The target is a major paralogous domain-containing protein from an unclassified *Fibrobacter*, and the sequence shown may be one domain of it.

Target sequence: MKNQIRLLWVTLALVAFAACSDDNSIGPHNYTVGSFTDERDGETYRTVEIGNQEWMTENLRYNAKGSVCFDYGNANCKIYGRLYRWSIAMDSSEMVPCGDGVTCDLADSLTQPHVQGVCPNGWRLPTYSDWLTLLKKDGLKAPDLDVKYYGFQRTDGSFNRFGLSACFTCSTESNADWAYHFSFSPDMYDSTGVPYYDVKTGACSIRCVRDI

Starting binder, a 70-residue minibinder: MSKEKKKAKKRAKELKKEYEELIKSGKATEKEFEEANKALHELKKYIEDNDIDIDEIDKEYGGLFAFLFT

This is the structural model for those sequences.
């Protein structure tokens, strides 16, 4: 204890600086990382907390009816996640139609509806405004969200832009025939993403988000 | 090259710059993106209506149409 009194004075001075050391964030932007397990299929996803949101940093793998694997290869779904047409992503049904040729009746959801769709309970589809907020407010780029460029499926069923683009479904509708997607193409726009509206019959990846 | 192809290439160059400016600004509104998206689809229709090779336009301007599903 006597040696500790003198050492404690020195140690307390050094320990006072230790209180400014490591936080539990990692990565270049100090985001808190986490994980989430989907009860429906047991799939686990890495996540990050950004502002008042938690984002999956892996593409959804949930086998919704009509979703596809890249090149129709079952093994690709495990690696790349699945691709979802907009109507499938929105969980369209005969009772709540929200597919090609139909304007969604999303009550008072305005321009940027919060829709669970095929996301796990407690999660939702991003709006394209959610994506823009990350890129504008927090200065995020595709690497910060671990975006992988796994391409998408065209309306005719062909696959495109593997290794070149990432396409993410948004809950944001444009009209009966078109919906918004958020796309990354570093050969065009650095690591910065762009909202596009296009026909509802293409299929893209999904990154779920939740408000925290 | 045809007059229509020259016009399409000029418009594609302008539109790519417009997208780049909207993204880089960090201040683009939803309405500004909607207007740019509308212009993109109008240009695509012009290219198709004039039988211009869209892949030639897209190769030169960094895949401006590469996100499209058709």

The structures here, and the direction of every change in binding, are computational predictions that no measurement has confirmed.

The starting design is the first parent. Its Gly63 sits in the loop that leads into the C-terminal tail and only grazes the target's Met188. What happens if a methyl group is added there, with glycine 63 to alanine? Predicted binding is essentially unchanged, and the parent stays as it is. Ala63 makes only slight contact with the target's Arg161 and Met188, so the substitution adds little. The side chain of the binder's Asn37 also loses its hydrogen bond to the backbone of the target's Pro195, with no clear effect on the prediction.

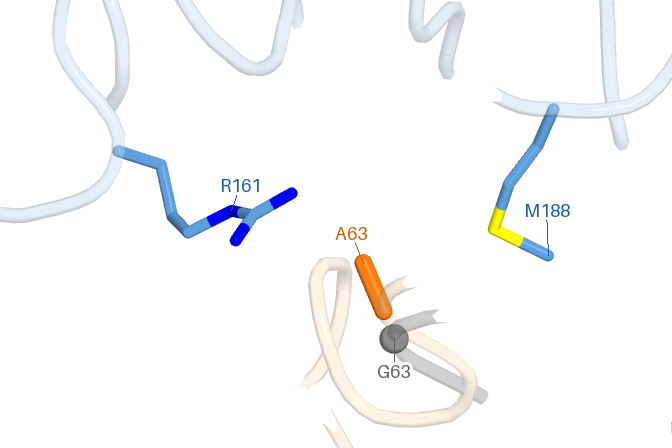
Glycine 63 to alanine, beside the target's Arg161 and Met188, with the old side chain in gray, the new one in orange and the target's residues in blue. Dashes in these pictures mark polar contacts in a single prediction; the description keeps to bonds found in a majority of the models.

Leu40 lies on the binder's second helix, with its greasy side chain against the ring of the target's Tyr196. Would an acidic side chain do as well, in the substitution leucine 40 to glutamate? Predicted binding is weaker, and the parent is kept. Glu40 still touches Tyr196 and even hydrogen-bonds to it, while Leu68 gains a contact with the same tyrosine. However, Asn37 loses its bond to Pro195, and the backbone of Lys38 loses its bond to Tyr197. A likely reason is that a charged group is costly to press against an aromatic surface.

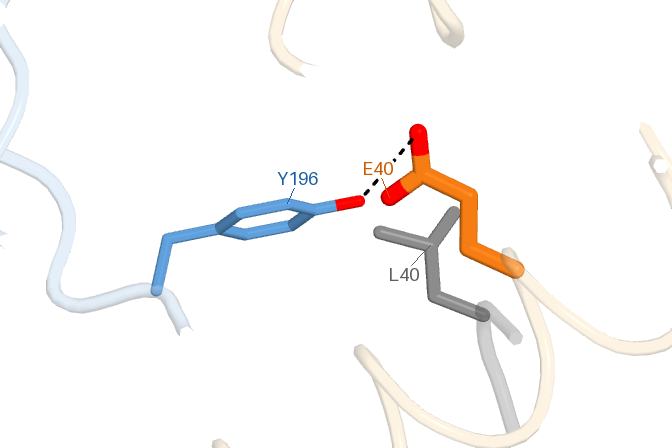
Leucine 40 to glutamate, beside the target's Tyr196.

On the first helix, Ile23 packs against the target's Tyr189, Thr192 and Val194. Can the larger, aromatic side chain of isoleucine 23 to tyrosine use the same space? The mutant is predicted to bind more weakly, so Ile23 remains. The model does not settle on a reliable position for Tyr23, which leaves its contacts unknown. Perhaps the ring is simply too big for a place that isoleucine fills well.

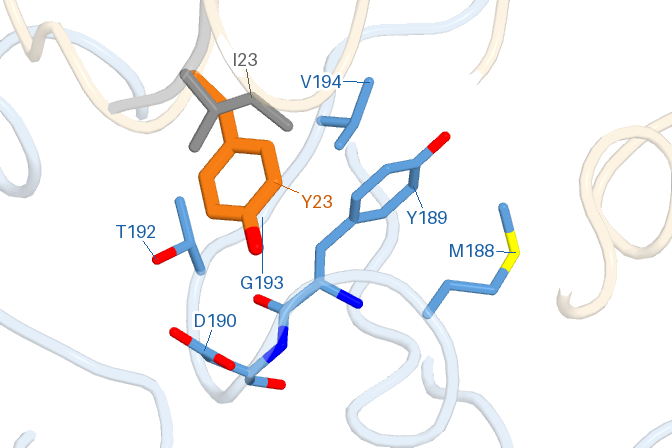
Isoleucine 23 to tyrosine, laid onto the earlier design's pose, with the target's Met188, Tyr189, Asp190, Thr192, Gly193 and Val194.

One turn earlier on that helix, Tyr19 rests on the target's Tyr189, Val194 and Tyr196. If tyrosine 19 to glutamine trades the ring for a polar amide, is a hydrogen bond enough to make up for it? Apparently not: predicted binding is weaker, and the parent stands. Gln19 does hydrogen-bond to Tyr189 and still packs on it, but it no longer reaches Val194 or Tyr196. The loss of aromatic surface probably outweighs the new polar contact.

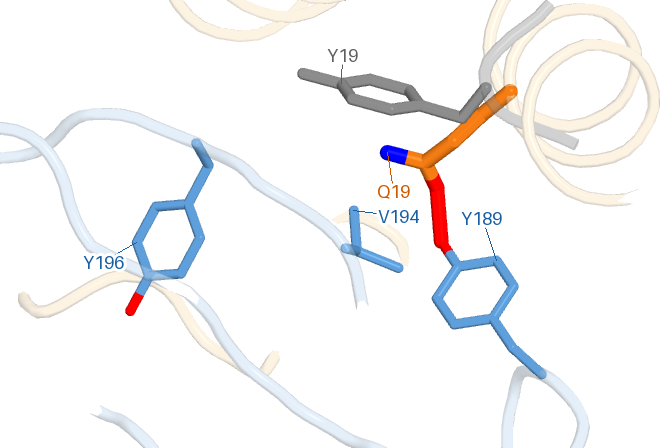
Tyrosine 19 to glutamine, beside the target's Tyr189, Val194 and Tyr196.

Phe33, on the second helix, packs against the target's Leu132 and Pro195. What should we expect when phenylalanine 33 to asparagine puts a small polar group between these two nonpolar residues? Weaker predicted binding, as it turns out, and Phe33 is retained. The new side chain has no dependable modelled position, so its contacts cannot be read. Asparagine offers far less nonpolar surface, which is the simplest explanation.

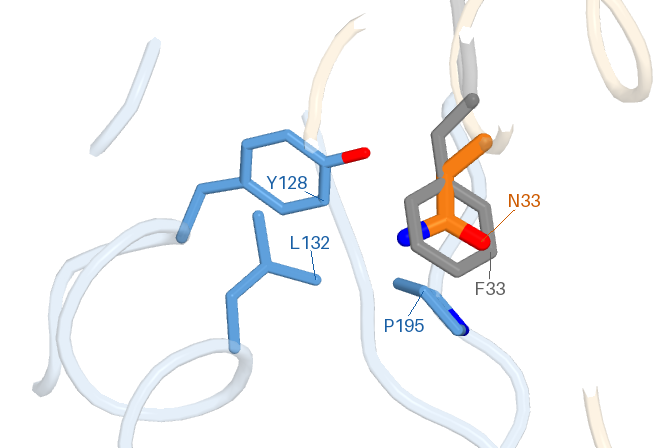
Phenylalanine 33 to asparagine, beside the target's Tyr128, Leu132 and Pro195.

Further along the second helix, His41 packs on the target's Trp178, Tyr197 and Asp198, and its side chain hydrogen-bonds to the backbone of Tyr197. Does histidine 41 to tyrosine, which keeps an aromatic ring but makes it larger, preserve this arrangement? The mutant comes out with weaker predicted binding, and the parent is unchanged. Again the model gives no trustworthy placement for the new ring. The extra size of tyrosine may be hard to accommodate here, though the contacts cannot confirm it.

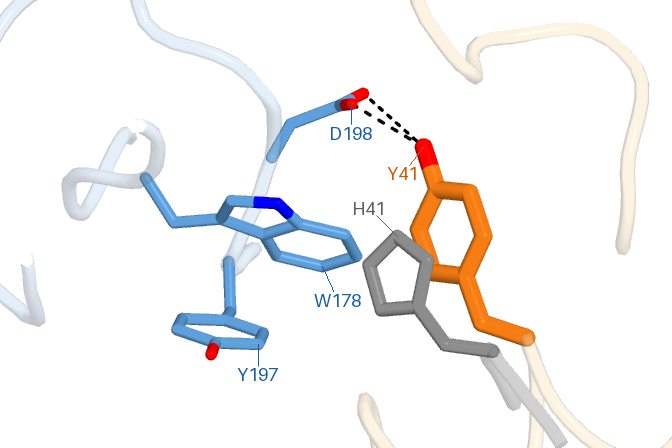
Histidine 41 to tyrosine, beside the target's Trp178, Tyr197 and Asp198.

Phe67 belongs to the C-terminal tail, where its ring covers the target's Ser183, Ser185, Met188 and Tyr196. Suppose phenylalanine 67 to glycine strips all of that away: does the interface suffer? Predicted binding is stronger, and this mutant becomes the new parent. The backbone of Gly67 now hydrogen-bonds to the target's His181, and the binder's Asp58 forms a salt bridge with Arg161. In exchange, Phe69 loses its backbone hydrogen bonding with Thr155. Removing a bulky ring from a partly polar surface may let the tail settle more closely.

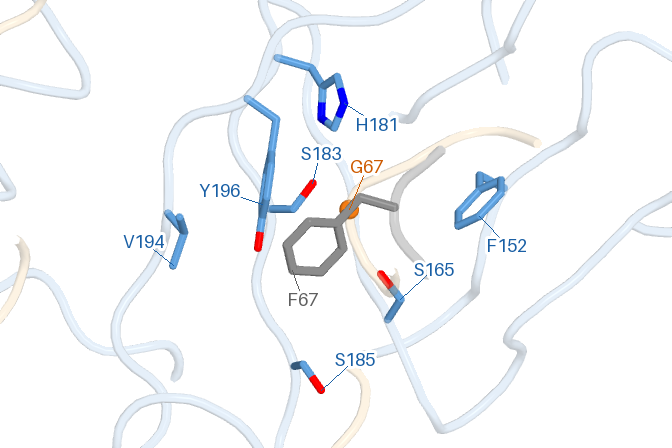
Phenylalanine 67 to glycine, beside the target's Phe152, Ser165, His181, Ser183, Ser185, Val194 and Tyr196.

In this new parent, Glu30 near the start of the second helix hydrogen-bonds to the target's Gln112 and packs on Tyr128 and Leu132. What does reversing its charge do, with glutamate 30 to lysine? Predicted binding is stronger again, and Lys30 is carried forward alongside Gly67. The bond to Gln112 and the contact with Leu132 disappear, but Lys30 lies against two rings, Tyr128 and Tyr180. At the far end of the chain, Thr70 also gains a contact with Val199. Lysine's long chain and positive charge are both compatible with aromatic rings, which plausibly helps.

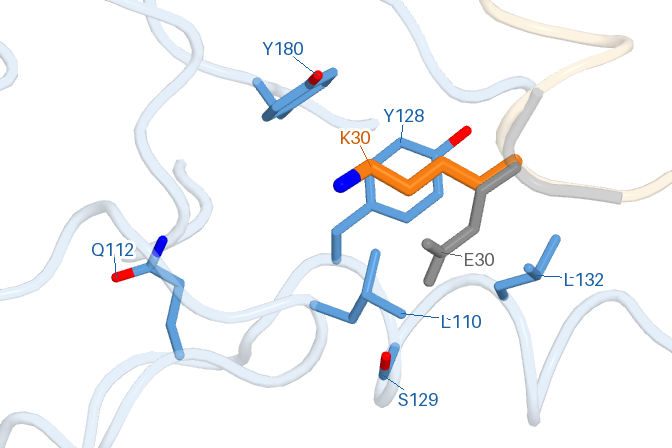
Glutamate 30 to lysine, beside the target's Leu110, Gln112, Tyr128, Ser129, Leu132 and Tyr180.

If lysine suits position 30, might it also suit position 40, where Leu40 still packs on the target's Tyr196? The substitution is leucine 40 to lysine. This time predicted binding is much weaker, and Leu40 stays. Lys40 hydrogen-bonds to Tyr189 instead of packing on Tyr196. Around it, Tyr19 also leaves Tyr196, Phe33 loses Leu135 and Asn37 loses its bond to Pro195; a new bond from Tyr19 to the Pro195 backbone and a contact between Ala66 and Arg161 do not compensate. Acidic or basic, a charged side chain seems poorly matched to this nonpolar contact.

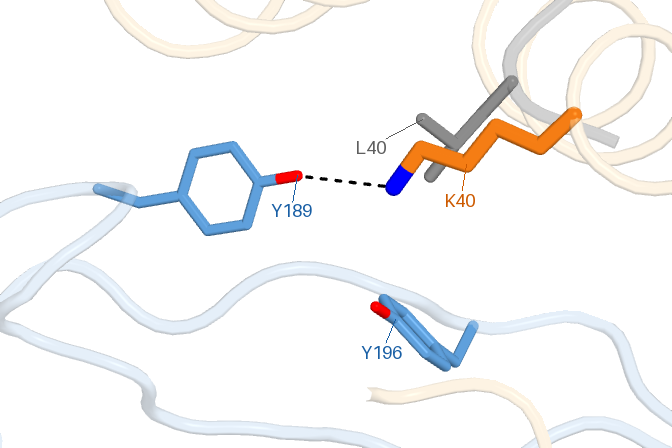
Leucine 40 to lysine, beside the target's Tyr189 and Tyr196.

The last residue of the binder, Thr70, packs on the target's Asp198 and Val199. Does its methyl group matter, or can threonine 70 to serine do without it? The prediction shows no real difference, so the parent keeps its threonine. Ser70 still packs on Val199 and hydrogen-bonds to Asp198 through both its backbone and its side chain. The added polar contacts may roughly balance the lost methyl.

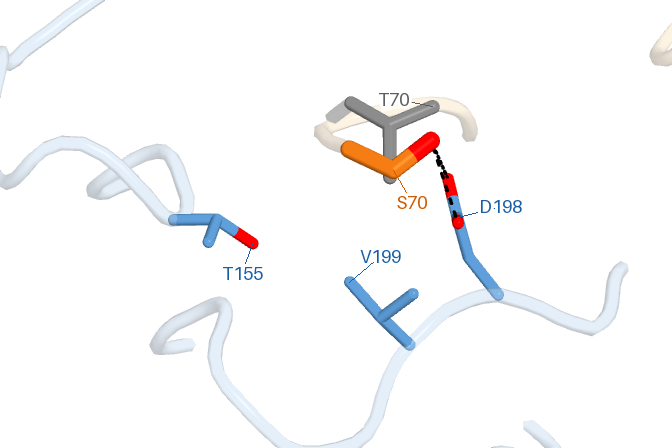
Threonine 70 to serine, beside the target's Thr155, Asp198 and Val199.

Asp58, on the third helix, holds the salt bridge to the target's Arg161 that appeared along with Gly67. How much does the charge count, if aspartate 58 to asparagine keeps nearly the same shape without it? Predicted binding is weaker, and the aspartate remains. Asn58 makes no lasting contact with the target. Glu20 also loses Tyr189, and the backbone of Ala66 loses its bond to Ser165, while Leu68 gains a contact with Asp198. Losing the attraction between opposite charges is a reasonable cause, though these other shifts may contribute.

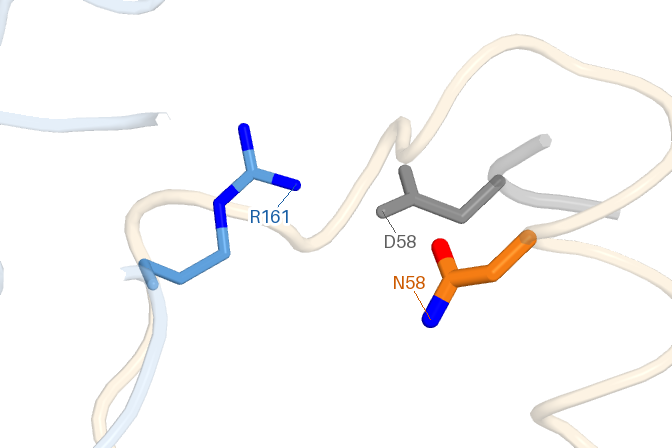
Aspartate 58 to asparagine, beside the target's Arg161.

Ala66 is a small residue in the tail, and its backbone hydrogen-bonds to the target's Ser165. Is there room, and use, for a long basic side chain in alanine 66 to lysine? Predicted binding is much weaker, and the parent is kept. Lys66 packs on Arg161, and the binder loses Asp58's salt bridge to that same arginine, Gly67's backbone bond to His181 and Asn37's bond to Pro195. New contacts from Lys16 to Tyr189 and from the backbone of Leu68 to Arg154 do not make up for this. Placing one positive charge beside another is the probable problem.

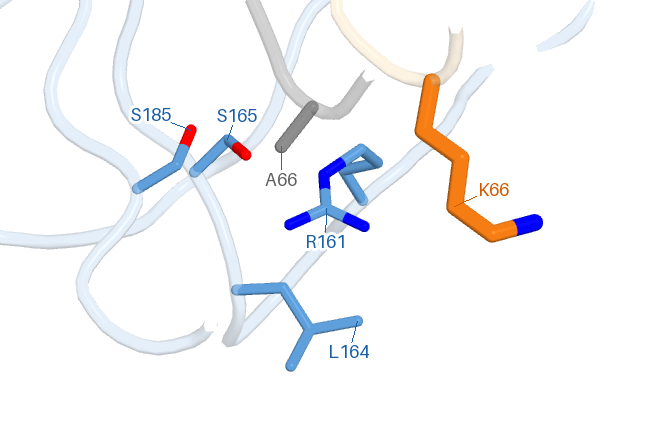
Alanine 66 to lysine, beside the target's Arg161, Leu164, Ser165 and Ser185.

Gly26 sits in the loop between the first two helices, with only a slight contact to the target's Lys136. Could glycine 26 to tyrosine turn that near-empty spot into a real contact? The new contact forms, since Tyr26 packs on Lys136, yet predicted binding is much weaker and Gly26 stays. Elsewhere, Glu20 loses Tyr189, Asn37 loses its bond to Pro195 and His41 loses its packing on Tyr197. Perhaps the bulky ring shifts the helices slightly away from contacts that matter more.

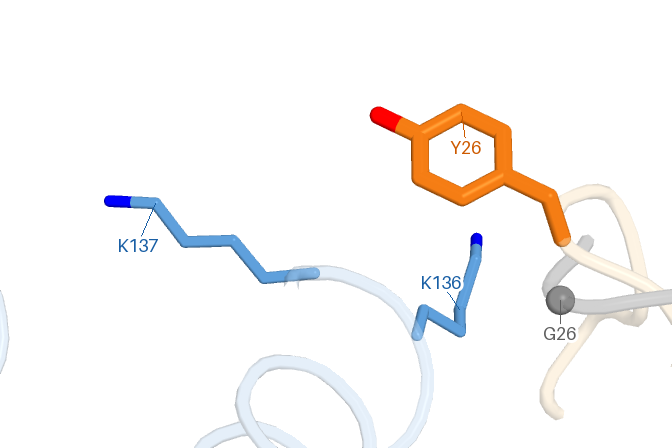
Glycine 26 to tyrosine, beside the target's Lys136 and Lys137.

Back at position 30, Lys30 now packs on the target's Tyr128 and Tyr180. Will a short, uncharged side chain serve, in lysine 30 to threonine? The mutant is predicted to bind more weakly, and lysine is kept. Thr30 touches Tyr128 but not Tyr180, while Asn37 loses its bond to Pro195 and His41 its packing on Tyr197. The shorter side chain probably cannot span both rings.

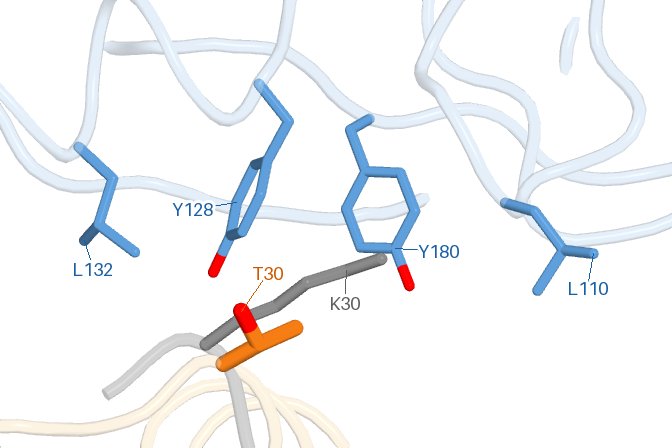
Lysine 30 to threonine, beside the target's Leu110, Tyr128, Leu132 and Tyr180.

Leu68 is next to Gly67 in the tail and makes only light contact with the target's Phe152, Tyr196, Tyr197 and Asp198. Given that glycine was accepted next door, is leucine 68 to glycine harmless too? It is not: predicted binding is much weaker, and Leu68 remains. The backbone of Gly68 gains a hydrogen bond to Arg154, but Gly67 loses its own to His181, Tyr19 loses Tyr196 and Asn37 loses its bond to Pro195. Even a lightly touching leucine may supply nonpolar surface that the tail needs.

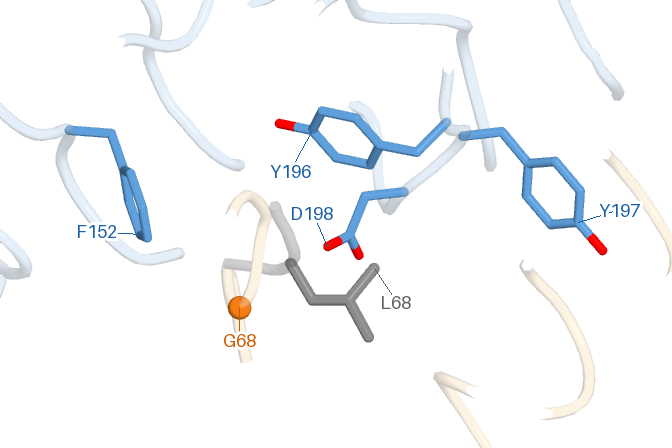
Leucine 68 to glycine, beside the target's Phe152, Tyr196, Tyr197 and Asp198.

Glu34, one turn after Lys30 on the second helix, hydrogen-bonds to the target's Tyr180 and packs on Tyr180 and Tyr197. What can be gained or lost by shortening it, with glutamate 34 to aspartate keeping the same charge? Predicted binding is stronger, and Asp34 joins the parent. It keeps every contact that Glu34 made, so its own contacts do not explain the gain. The one addition is that Lys30 now hydrogen-bonds to Tyr180 as well; the shorter acid may leave more room for it.

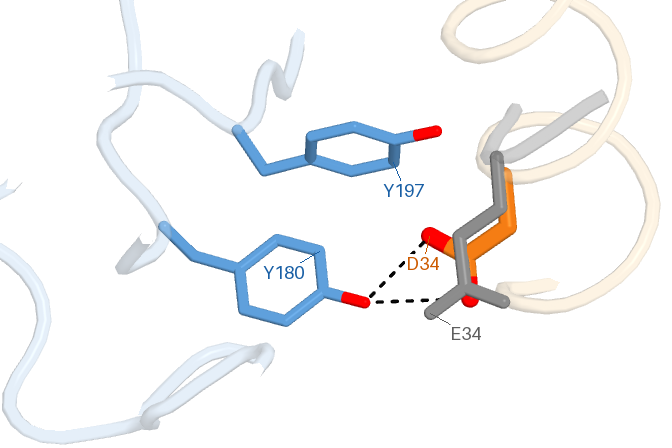
Glutamate 34 to aspartate, beside the target's Tyr180 and Tyr197.

Ala28, in the loop just before the second helix, scarcely meets the target's Leu132 and Lys136. Would a large ring find useful company there, through alanine 28 to tyrosine? Tyr28 does pack on Leu132, Leu135 and Lys136, but predicted binding is weaker and Ala28 stays. Meanwhile Ile23 loses Val194 and Phe33 loses Leu132. The large ring probably takes space at Leu132 that Phe33 was using.

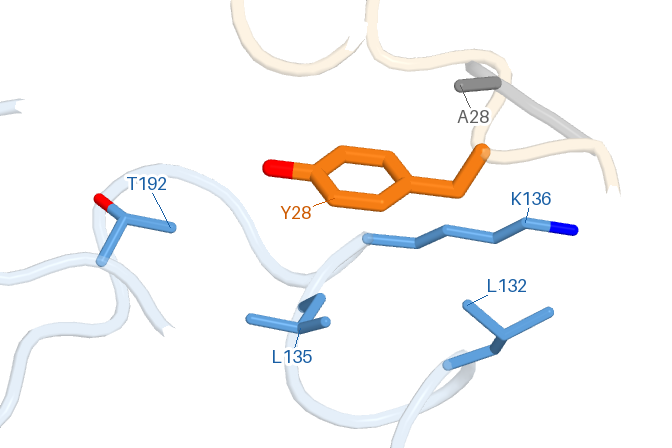
Alanine 28 to tyrosine, beside the target's Leu132, Leu135, Lys136 and Thr192.

The best design overall is therefore the one carrying phenylalanine 67 to glycine, glutamate 30 to lysine and glutamate 34 to aspartate. Its predicted binding is much stronger than that of the starting design.

Final binder: MSKEKKKAKKRAKELKKEYEELIKSGKATKKEFDEANKALHELKKYIEDNDIDIDEIDKEYGGLFAGLFT

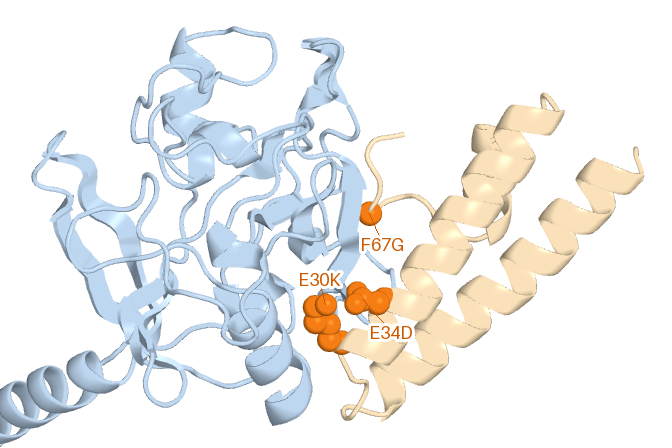
The whole final complex, with the target in pale blue, the binder in pale orange and the side chains that differ from the start as orange spheres.

What does this target want from a binder? The predictions favor a nonpolar and aromatic core on the first two helices. Tyr19 and Ile23 cover the target's Tyr189 and Val194, Phe33 meets Leu132 and Pro195, and Leu40 rests on Tyr196. Polar replacements at 19 and 33, and either charge at 40, are all predicted to weaken binding, as is a larger ring at 23. His41 is better left alone than enlarged to tyrosine.

Around the target's Tyr180, the favored pair is a long basic side chain at 30 and a short acidic one at 34. Lysine at 30 is predicted to be better than either glutamate or threonine. The preference for aspartate over glutamate at 34 rests on one comparison that the contacts only partly explain.

Near the target's Arg161, a negative charge at 58 looks useful and a positive one at 66 harmful. In the tail, position 67 favors glycine over phenylalanine, while 68 needs its leucine, so trimming one residue says little about its neighbor. Phe69 reaches deep into a cluster that includes the target's Phe152, His181 and Val199, but it was never varied, so its importance is only suggested by its many contacts.

Finally, avoid filling the loop at 26 and 28 with large rings. Both tyrosines gain contacts of their own while others are lost elsewhere, and the predictions favor keeping those positions small. A new contact is worth having only if the rest of the interface stays in place.